# Mutating a minibinder against human galectin-1

Human galectin-1 is a β-galactoside-binding protein. The site considered here comprises two strands, one near each end of its chain, and the adjoining loops.

Target sequence: ACGLVASNLNLKPGECLRVRGEVAPDAKSFVLNLGKDSNNLCLHFNPRFNAHGDANTIVCNSKDGGAWGTEQREAVFPFQPGSVAEVCITFDQANLTVKLPDGYEFKFPNRLNLEAINYMAADGDFKIKCVAFD

Starting 82-residue minibinder: MPSLKRLELDFEKIVEEALKVVNKGLEYVEVPLSEKFRVIIAPVYRIEDDREQIFALFIILDKDGNVALEFLYNIDAAYRLQ

A model of the two together, with the target as the first chain:
């Protein structure tokens, strides 16, 4: 079950969404989903501490009309169980850019060509503390 | 369309306000959030994980009454711990 569902965000290209939360001391994984709605996600962002056979791996995907795209795995994992972490997300026509703790960032292709991000959901072992719009 | 620029949402404070609505048996409250925004907070009861859980619906409004943002947040654990 999702802990947070937000809608009507109207996040436009170049605008920044900041999400700060507390990673559980016994965290297995958490998810941030962004897109048009639950069936149309330009970014499924899934840090896996120990889940689905993955250890300390960020797994990202898209969902288009309910269908998952191709998974992308990132080379870095700057998250620690029991700590507070902040993720900053922006996008343009080509990519979403995800800024991670400790100055790391990665890009994920904008597969859905959405003009705005209207939907966000958060689930799993990440307790939302703050959501901010820059 | 309202701009969310510079809006910052403190979820500990928001949960605190939502619990007051539930504890007082209100249908909703409208609370100022800043000079530019106010929030309507209403409880929503849903079956999750085979039991009824309490969620808070938060509707952020600008000065003109336009909806700037809405979210649904699970406050059941916080309710049970108070």
């Amino acid at each position: 079950a999702c802990g947070l569902v937000a809608s009507n965000l109207n996040l436009k290209p170049g605008e920044c969404l900041r999400v700060r939360g507390e990673v559980a001391p016994d965290a297995k994984s958490f998810v941030l989903n962004l897109g048009k709605d639950s069936n149309n996600l330009c970014l499924h962002f899934n840090p896996r501490f120990n889940a689905h056979g993955d250890a300390n791996t960020i797994v990202c995907n898209s969902k288009d009309g309910g269908a998952w795209g191709t998974e992308q795995r990132e080379a870095v994992f700057p998250f620690q169980p029991g700590s507070v972490a902040e993720v900053c997300i922006t996008f343009d026509q080509a990519n979403l850019t995800v800024k991670l703790p400790d100055g790391y960032e990665f890009k994920f292709p904008n597969r859905l060509n959405l003009e705005a991000i209207n939907y966000m959901a958060a689930d799993g072992d990440f307790k939302i503390k703050c959501v901010a719009f820059d | 369309m309202p701009s969310l620029k510079r809006l910052e949402l403190d979820f500990e404070k928001i949960v605190e306000e939502a619990l007051k609505v539930v504890n007082k048996g209100l249908e909703y409250v409208e609370v100022p959030l800043s000079e530019k925004f106010r929030v309507i907070i209403a409880p929503v009861y849903r079956i999750e994980d085979d039991r009824e859980q309490i969620f808070a619906l938060f509707i952020i409004l600008d000065k003109d009454g336009n909806v700037a943002l809405e979210f649904l947040y699970n406050i059941d654990a916080a309710y049970r711990l108070q």

Each effect reflects how a predictive model rates the interface, so structures and outcomes alike are computed, not measured.

Binder strand 1 pairs with the backbone of target Val131 and Phe133, and strand 5 with that of target Gly3, Val5 and Ser7. Each mutant is compared with the parent sequence, the best design so far.

## p.Tyr73Leu

What happens when leucine replaces tyrosine in binder strand 5?

Result: Computed binding holds level, and the parent sequence stays. Tyrosine rests against target Gly3 and Leu4, whereas the smaller leucine keeps only the Leu4 contact, at no evident cost here.

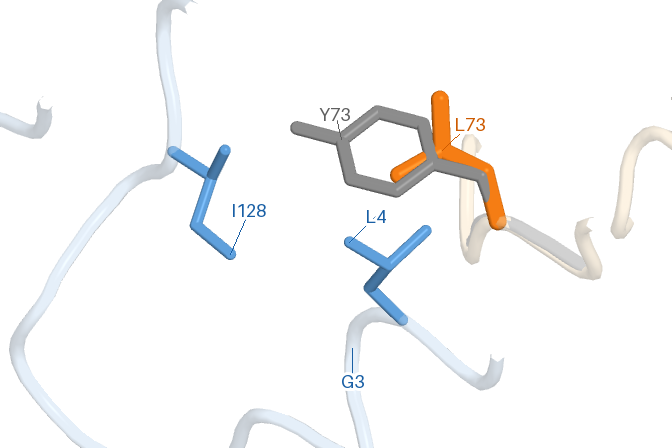
p.Tyr73Leu, with the old side chain gray, the new one orange, and target Gly3, Leu4 and Ile128 blue. Only one of the repeated predictions is pictured each time, with dashes for its possible hydrogen bonds; some don't hold up in repeat predictions, and the text doesn't count them.

## p.Arg6Gly

What if this arginine in binder strand 1 loses its side chain?

Result: The mutation is predicted to improve binding and is carried forward. Both residues make the same backbone hydrogen bond with target Phe133, so arginine's side chain seems dispensable. The contacts do not explain the gain.

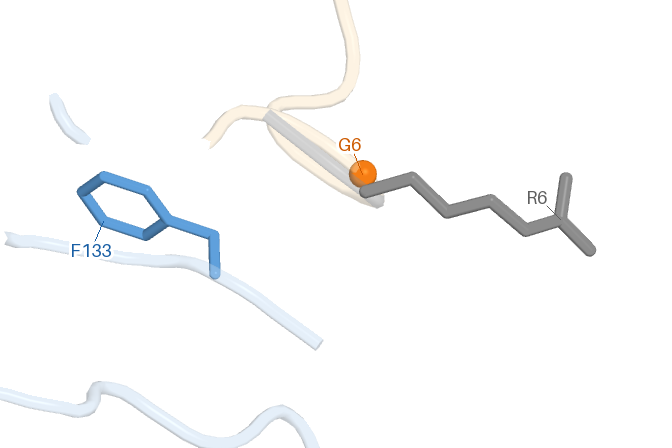
p.Arg6Gly beside target Phe133.

## p.Tyr73Leu with Gly6

How does the same leucine fare now that the binder carries Gly6?

Result: This mutant scores below the parent sequence and is dropped. Leucine only grazes target Gly3 and Leu4, and binder Asn74 loses its backbone hydrogen bond to Gly3. In this background, the ring may help keep the strand seated.

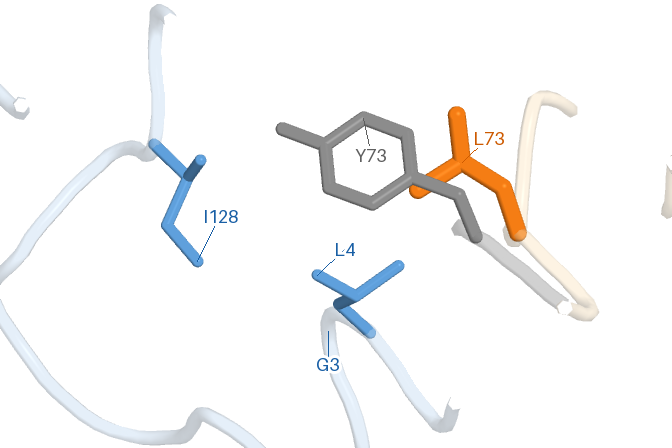
p.Tyr73Leu near target Gly3, Leu4 and Ile128.

## p.Lys5Asn

Does exchanging lysine for asparagine in the binder's opening loop matter?

Result: The mutant ties in silico, so lysine stays. Lysine lies against target Asp134, while the shorter asparagine merely brushes it and target Phe133. Binder Met1 gains contact with target Asn8.

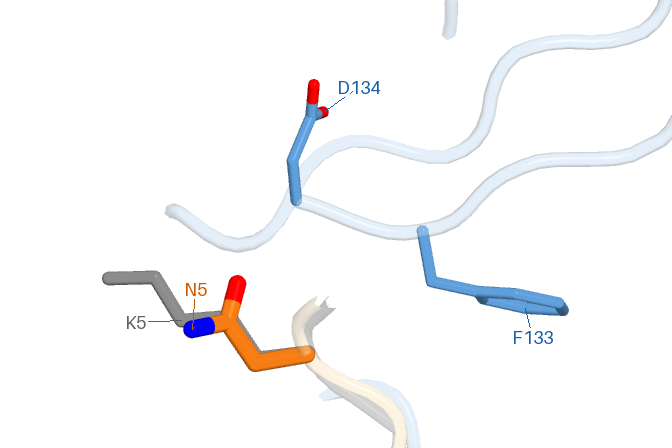
p.Lys5Asn beside target Phe133 and Asp134.

## p.Ile14Leu

What comes of swapping isoleucine for its isomer in binder helix 1?

Result: Computed binding goes up slightly, and Leu14 is kept. Neither residue contacts the target steadily, but binder Leu9 now settles against target Val131. Leucine generally suits helices better, so the benefit may be indirect.

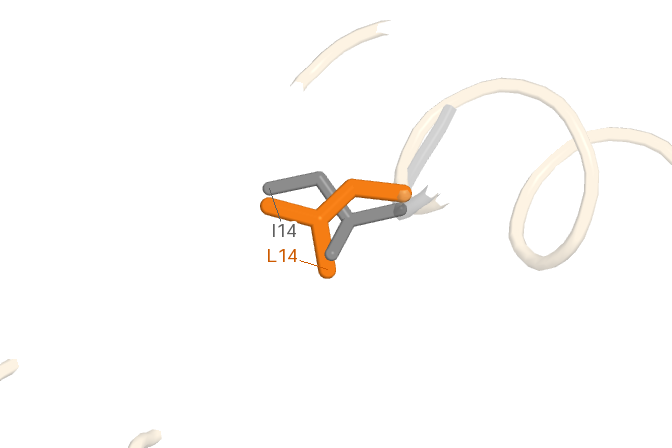
p.Ile14Leu, with no target residue close enough to draw.

## p.Leu9Trp

How does tryptophan do at this position in binder strand 1?

Result: It is predicted to impair binding greatly and is discarded. Tryptophan retains leucine's backbone bond and packing with target Val131 and also reaches target Phe133. However, binder Met1, Glu8 and Phe11 lose contact with target Asn10, Cys130 and Val131, respectively. The bulky double ring probably displaces its neighbors.

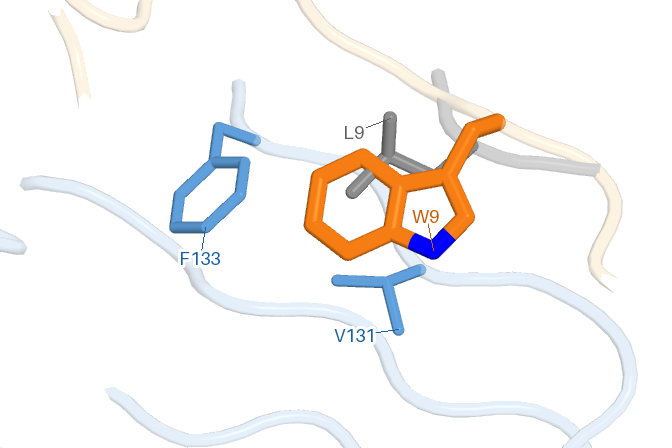
p.Leu9Trp with target Val131 and Phe133.

## p.Phe55Tyr

What does an added hydroxyl do in binder strand 4?

Result: The prediction hardly moves, and phenylalanine remains. It only skims target Cys2, and tyrosine is similarly peripheral to target Ala1 and Cys2.

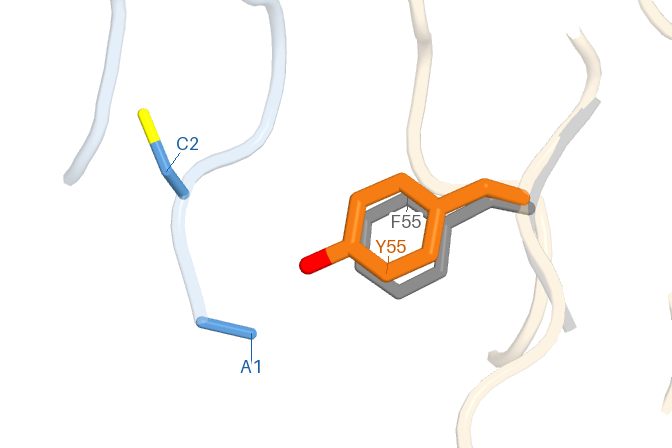
p.Phe55Tyr near target Ala1 and Cys2.

## p.Glu48Ile

What if isoleucine replaces this glutamate in binder strand 3?

Result: The mutant scores alongside the parent sequence, which stands. Isoleucine turns a glancing contact with target Ala1 into packing, but this chain tip apparently offers little.

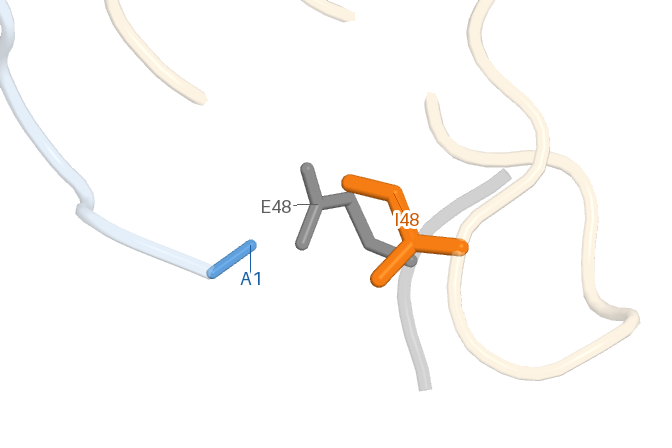
p.Glu48Ile beside target Ala1.

## p.Leu69Ala

What follows from trimming leucine to alanine in binder strand 5?

Result: The mutant slightly outperforms the parent sequence in silico and replaces it. Leucine lies against target Leu9 and Phe133, while alanine just brushes target Ser7, Asn8 and Leu9. Binder Phe71 now reaches target Phe133, and binder Glu70 and Tyr73 gain hydrogen bonds to the backbones of target Ser7 and Ile128, respectively. Packing is lost between binder Leu9 and target Val131, and between binder Tyr73 and target Gly3. The smaller residue may let the strand settle better overall.

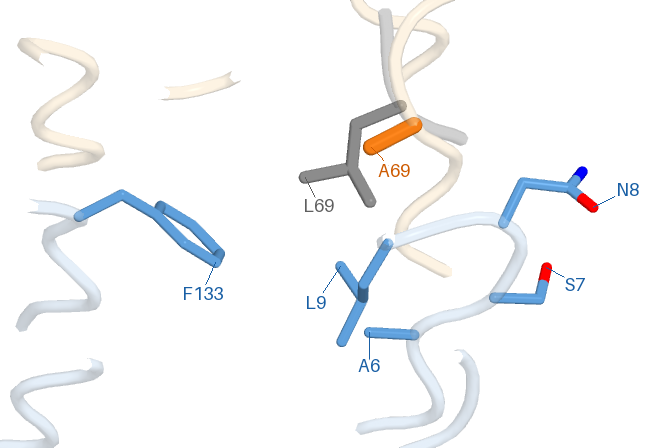
p.Leu69Ala with target Ala6, Ser7, Asn8, Leu9 and Phe133.

## p.Leu7Phe

How does an aromatic ring fare here in binder strand 1?

Result: Computed binding is about the same, so leucine stays. The backbone bond to target Phe133 survives, but packing against it does not. Binder Leu4 and Phe11 also lose contacts, while binder Glu12 gains one with target Lys129. These shifts leave the tie unexplained.

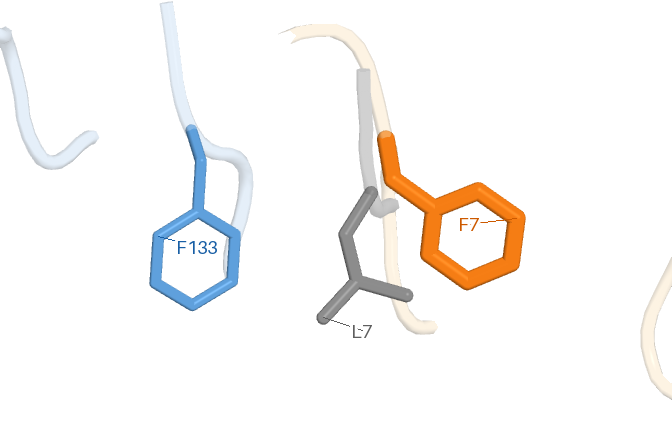
p.Leu7Phe beside target Phe133.

## p.Pro2Ala

Does replacing proline near the binder's amino terminus change anything?

Result: By the model, the mutant is about as likely to bind, and it is not adopted. Either residue scarcely reaches target Asn10.

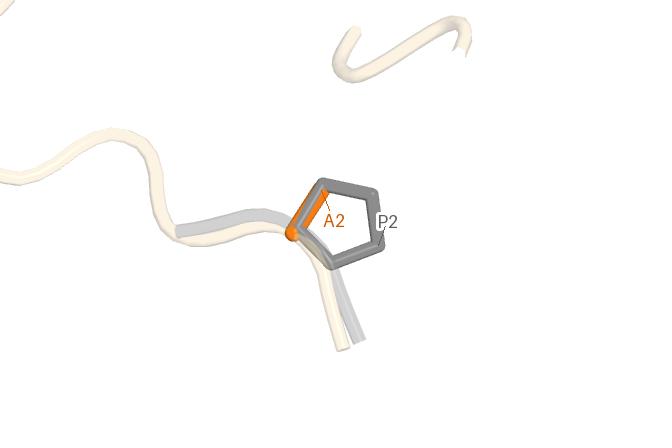
p.Pro2Ala, with no target residue near enough to show.

## p.Phe55Tyr with Ala69

What does tyrosine in strand 4 do once the binder carries Ala69?

Result: The mutant again scores level, and phenylalanine is retained. Both rings make only faint contact with target Cys2.

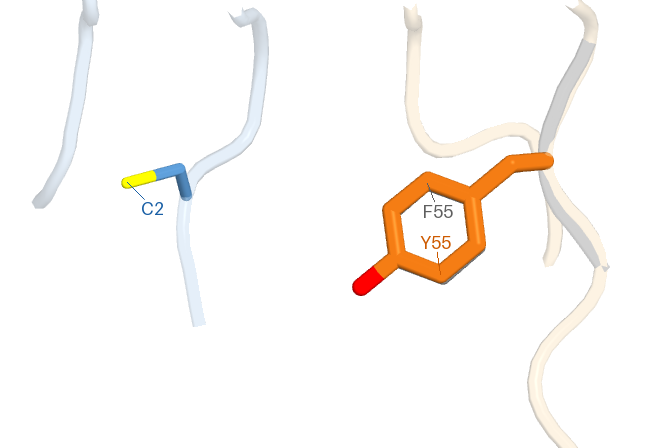
p.Phe55Tyr near target Cys2.

## p.Glu70Ile

What if this glutamate in binder strand 5 becomes isoleucine?

Result: Predicted binding is essentially unchanged, so glutamate stays. Both residues bond to target Ser7 through the backbone, which may explain the tolerance.

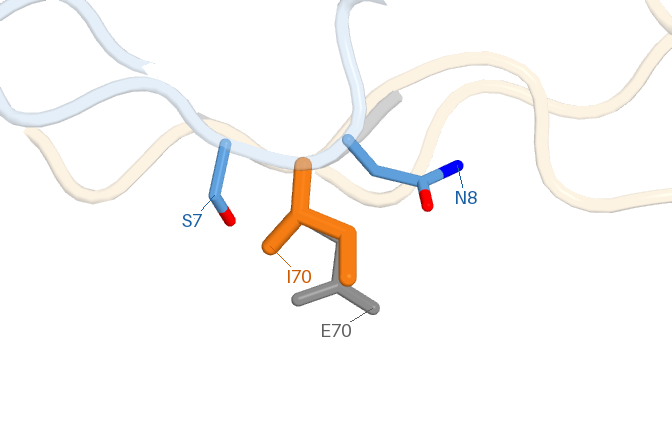
p.Glu70Ile with target Ser7 and Asn8.

## p.Leu4Lys

How does the binder's opening loop respond to lysine in place of leucine?

Result: The two perform alike in silico, and leucine remains. Lysine preserves the contacts with target Leu9 and Phe133, plausibly through its hydrocarbon stem, and adds a hydrogen bond to that leucine's backbone.

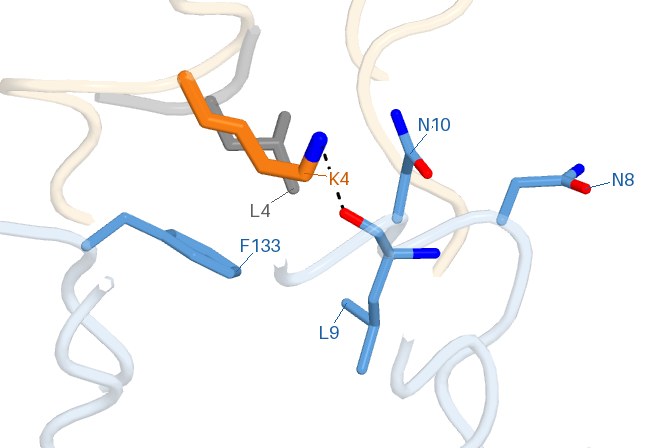
p.Leu4Lys among target Asn8, Leu9, Asn10 and Phe133.

## p.Leu9Phe

What about phenylalanine at binder position 9?

Result: Computed binding holds steady, and the parent sequence stands. The backbone bond to target Val131 persists, while binder Glu8 trades contact with target Cys130 for a salt bridge to target Arg18. A single ring may fit where tryptophan does not, although the parent sequence has also changed since that mutant.

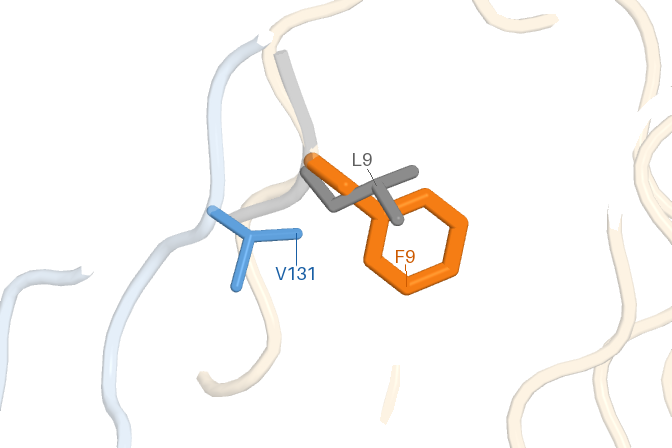
p.Leu9Phe beside target Val131.

## p.Phe71Met

What happens when methionine replaces this ring in binder strand 5?

Result: The model rates both about equally, so phenylalanine stays. Flexible, nonpolar methionine still covers target Leu4, Ala6 and Phe133, giving up only target Leu9.

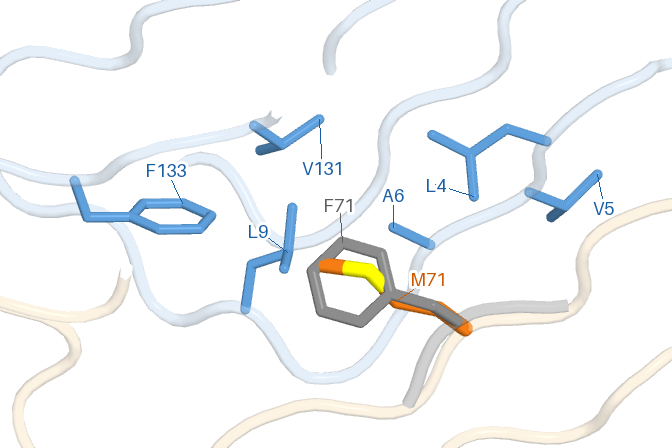
p.Phe71Met with target Leu4, Val5, Ala6, Leu9, Val131 and Phe133.

## p.Glu48Trp

How does tryptophan fare in binder strand 3?

Result: It makes no appreciable difference in silico and is not kept. Contact moves from target Ala1 to Cys2, and binder Glu70 and Asn74 gain hydrogen bonds. Extra contacts evidently need not raise the score.

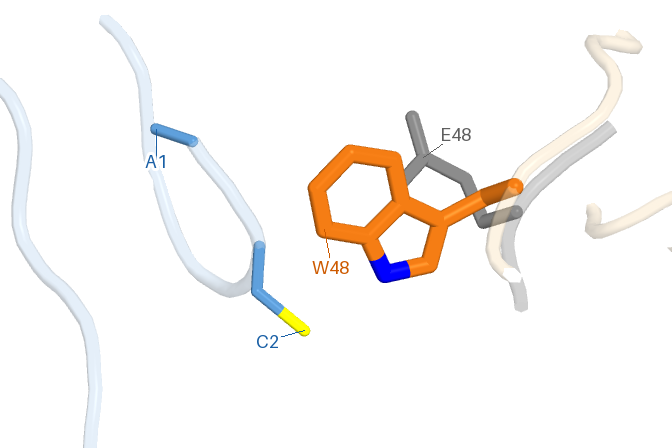
p.Glu48Trp near target Ala1 and Cys2.

## p.Glu8Lys

What does reversing a charge in binder strand 1 do?

Result: Predicted binding stays much the same, and glutamate remains. Both side chains lie across target Cys130 and Ala132, suggesting that charge matters little here.

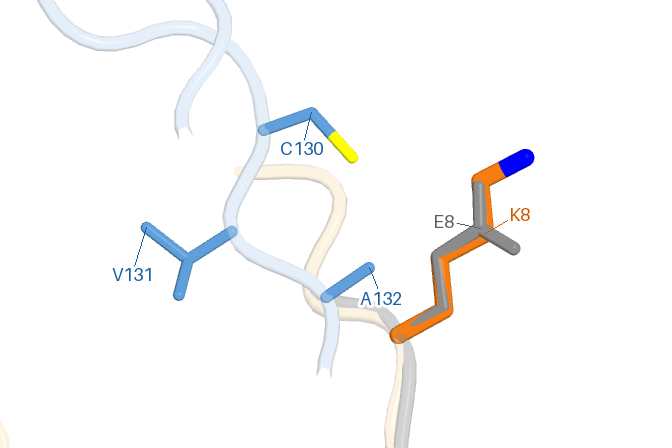
p.Glu8Lys with target Cys130, Val131 and Ala132.

## The resulting design

The best design carries p.Arg6Gly/p.Ile14Leu/p.Leu69Ala and scores far above the start.

Final sequence: MPSLKGLELDFEKLVEEALKVVNKGLEYVEVPLSEKFRVIIAPVYRIEDDREQIFALFIILDKDGNVAAEFLYNIDAAYRLQ

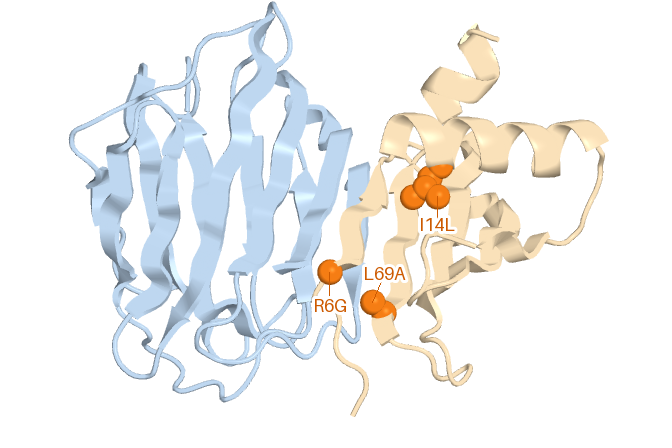
The final complex, with the target pale blue, the binder pale orange and side chains differing from the start as orange spheres.

## What galectin-1 wants from a binder

The predictions favor backbone pairing along both target strands, through binder positions 6, 7, 9 and 11 on one side and 70, 72 and 74 on the other. Binder Phe11 and Phe71 cover a nonpolar patch that includes target Leu4, Ala6, Val131 and Phe133, helped by binder Leu4 and Leu7. Methionine serves about equally at binder position 71, lysine at 4 and phenylalanine at 7.

Within the binder, the model prefers glycine to arginine at 6 and, slightly, leucine at 14 and alanine at 69. It is indifferent to the mutations tried at 2, 5, 8, 48, 55 and 70. It favors keeping tyrosine at 73, where leucine is at best neutral, and using leucine or phenylalanine at 9 while avoiding tryptophan there.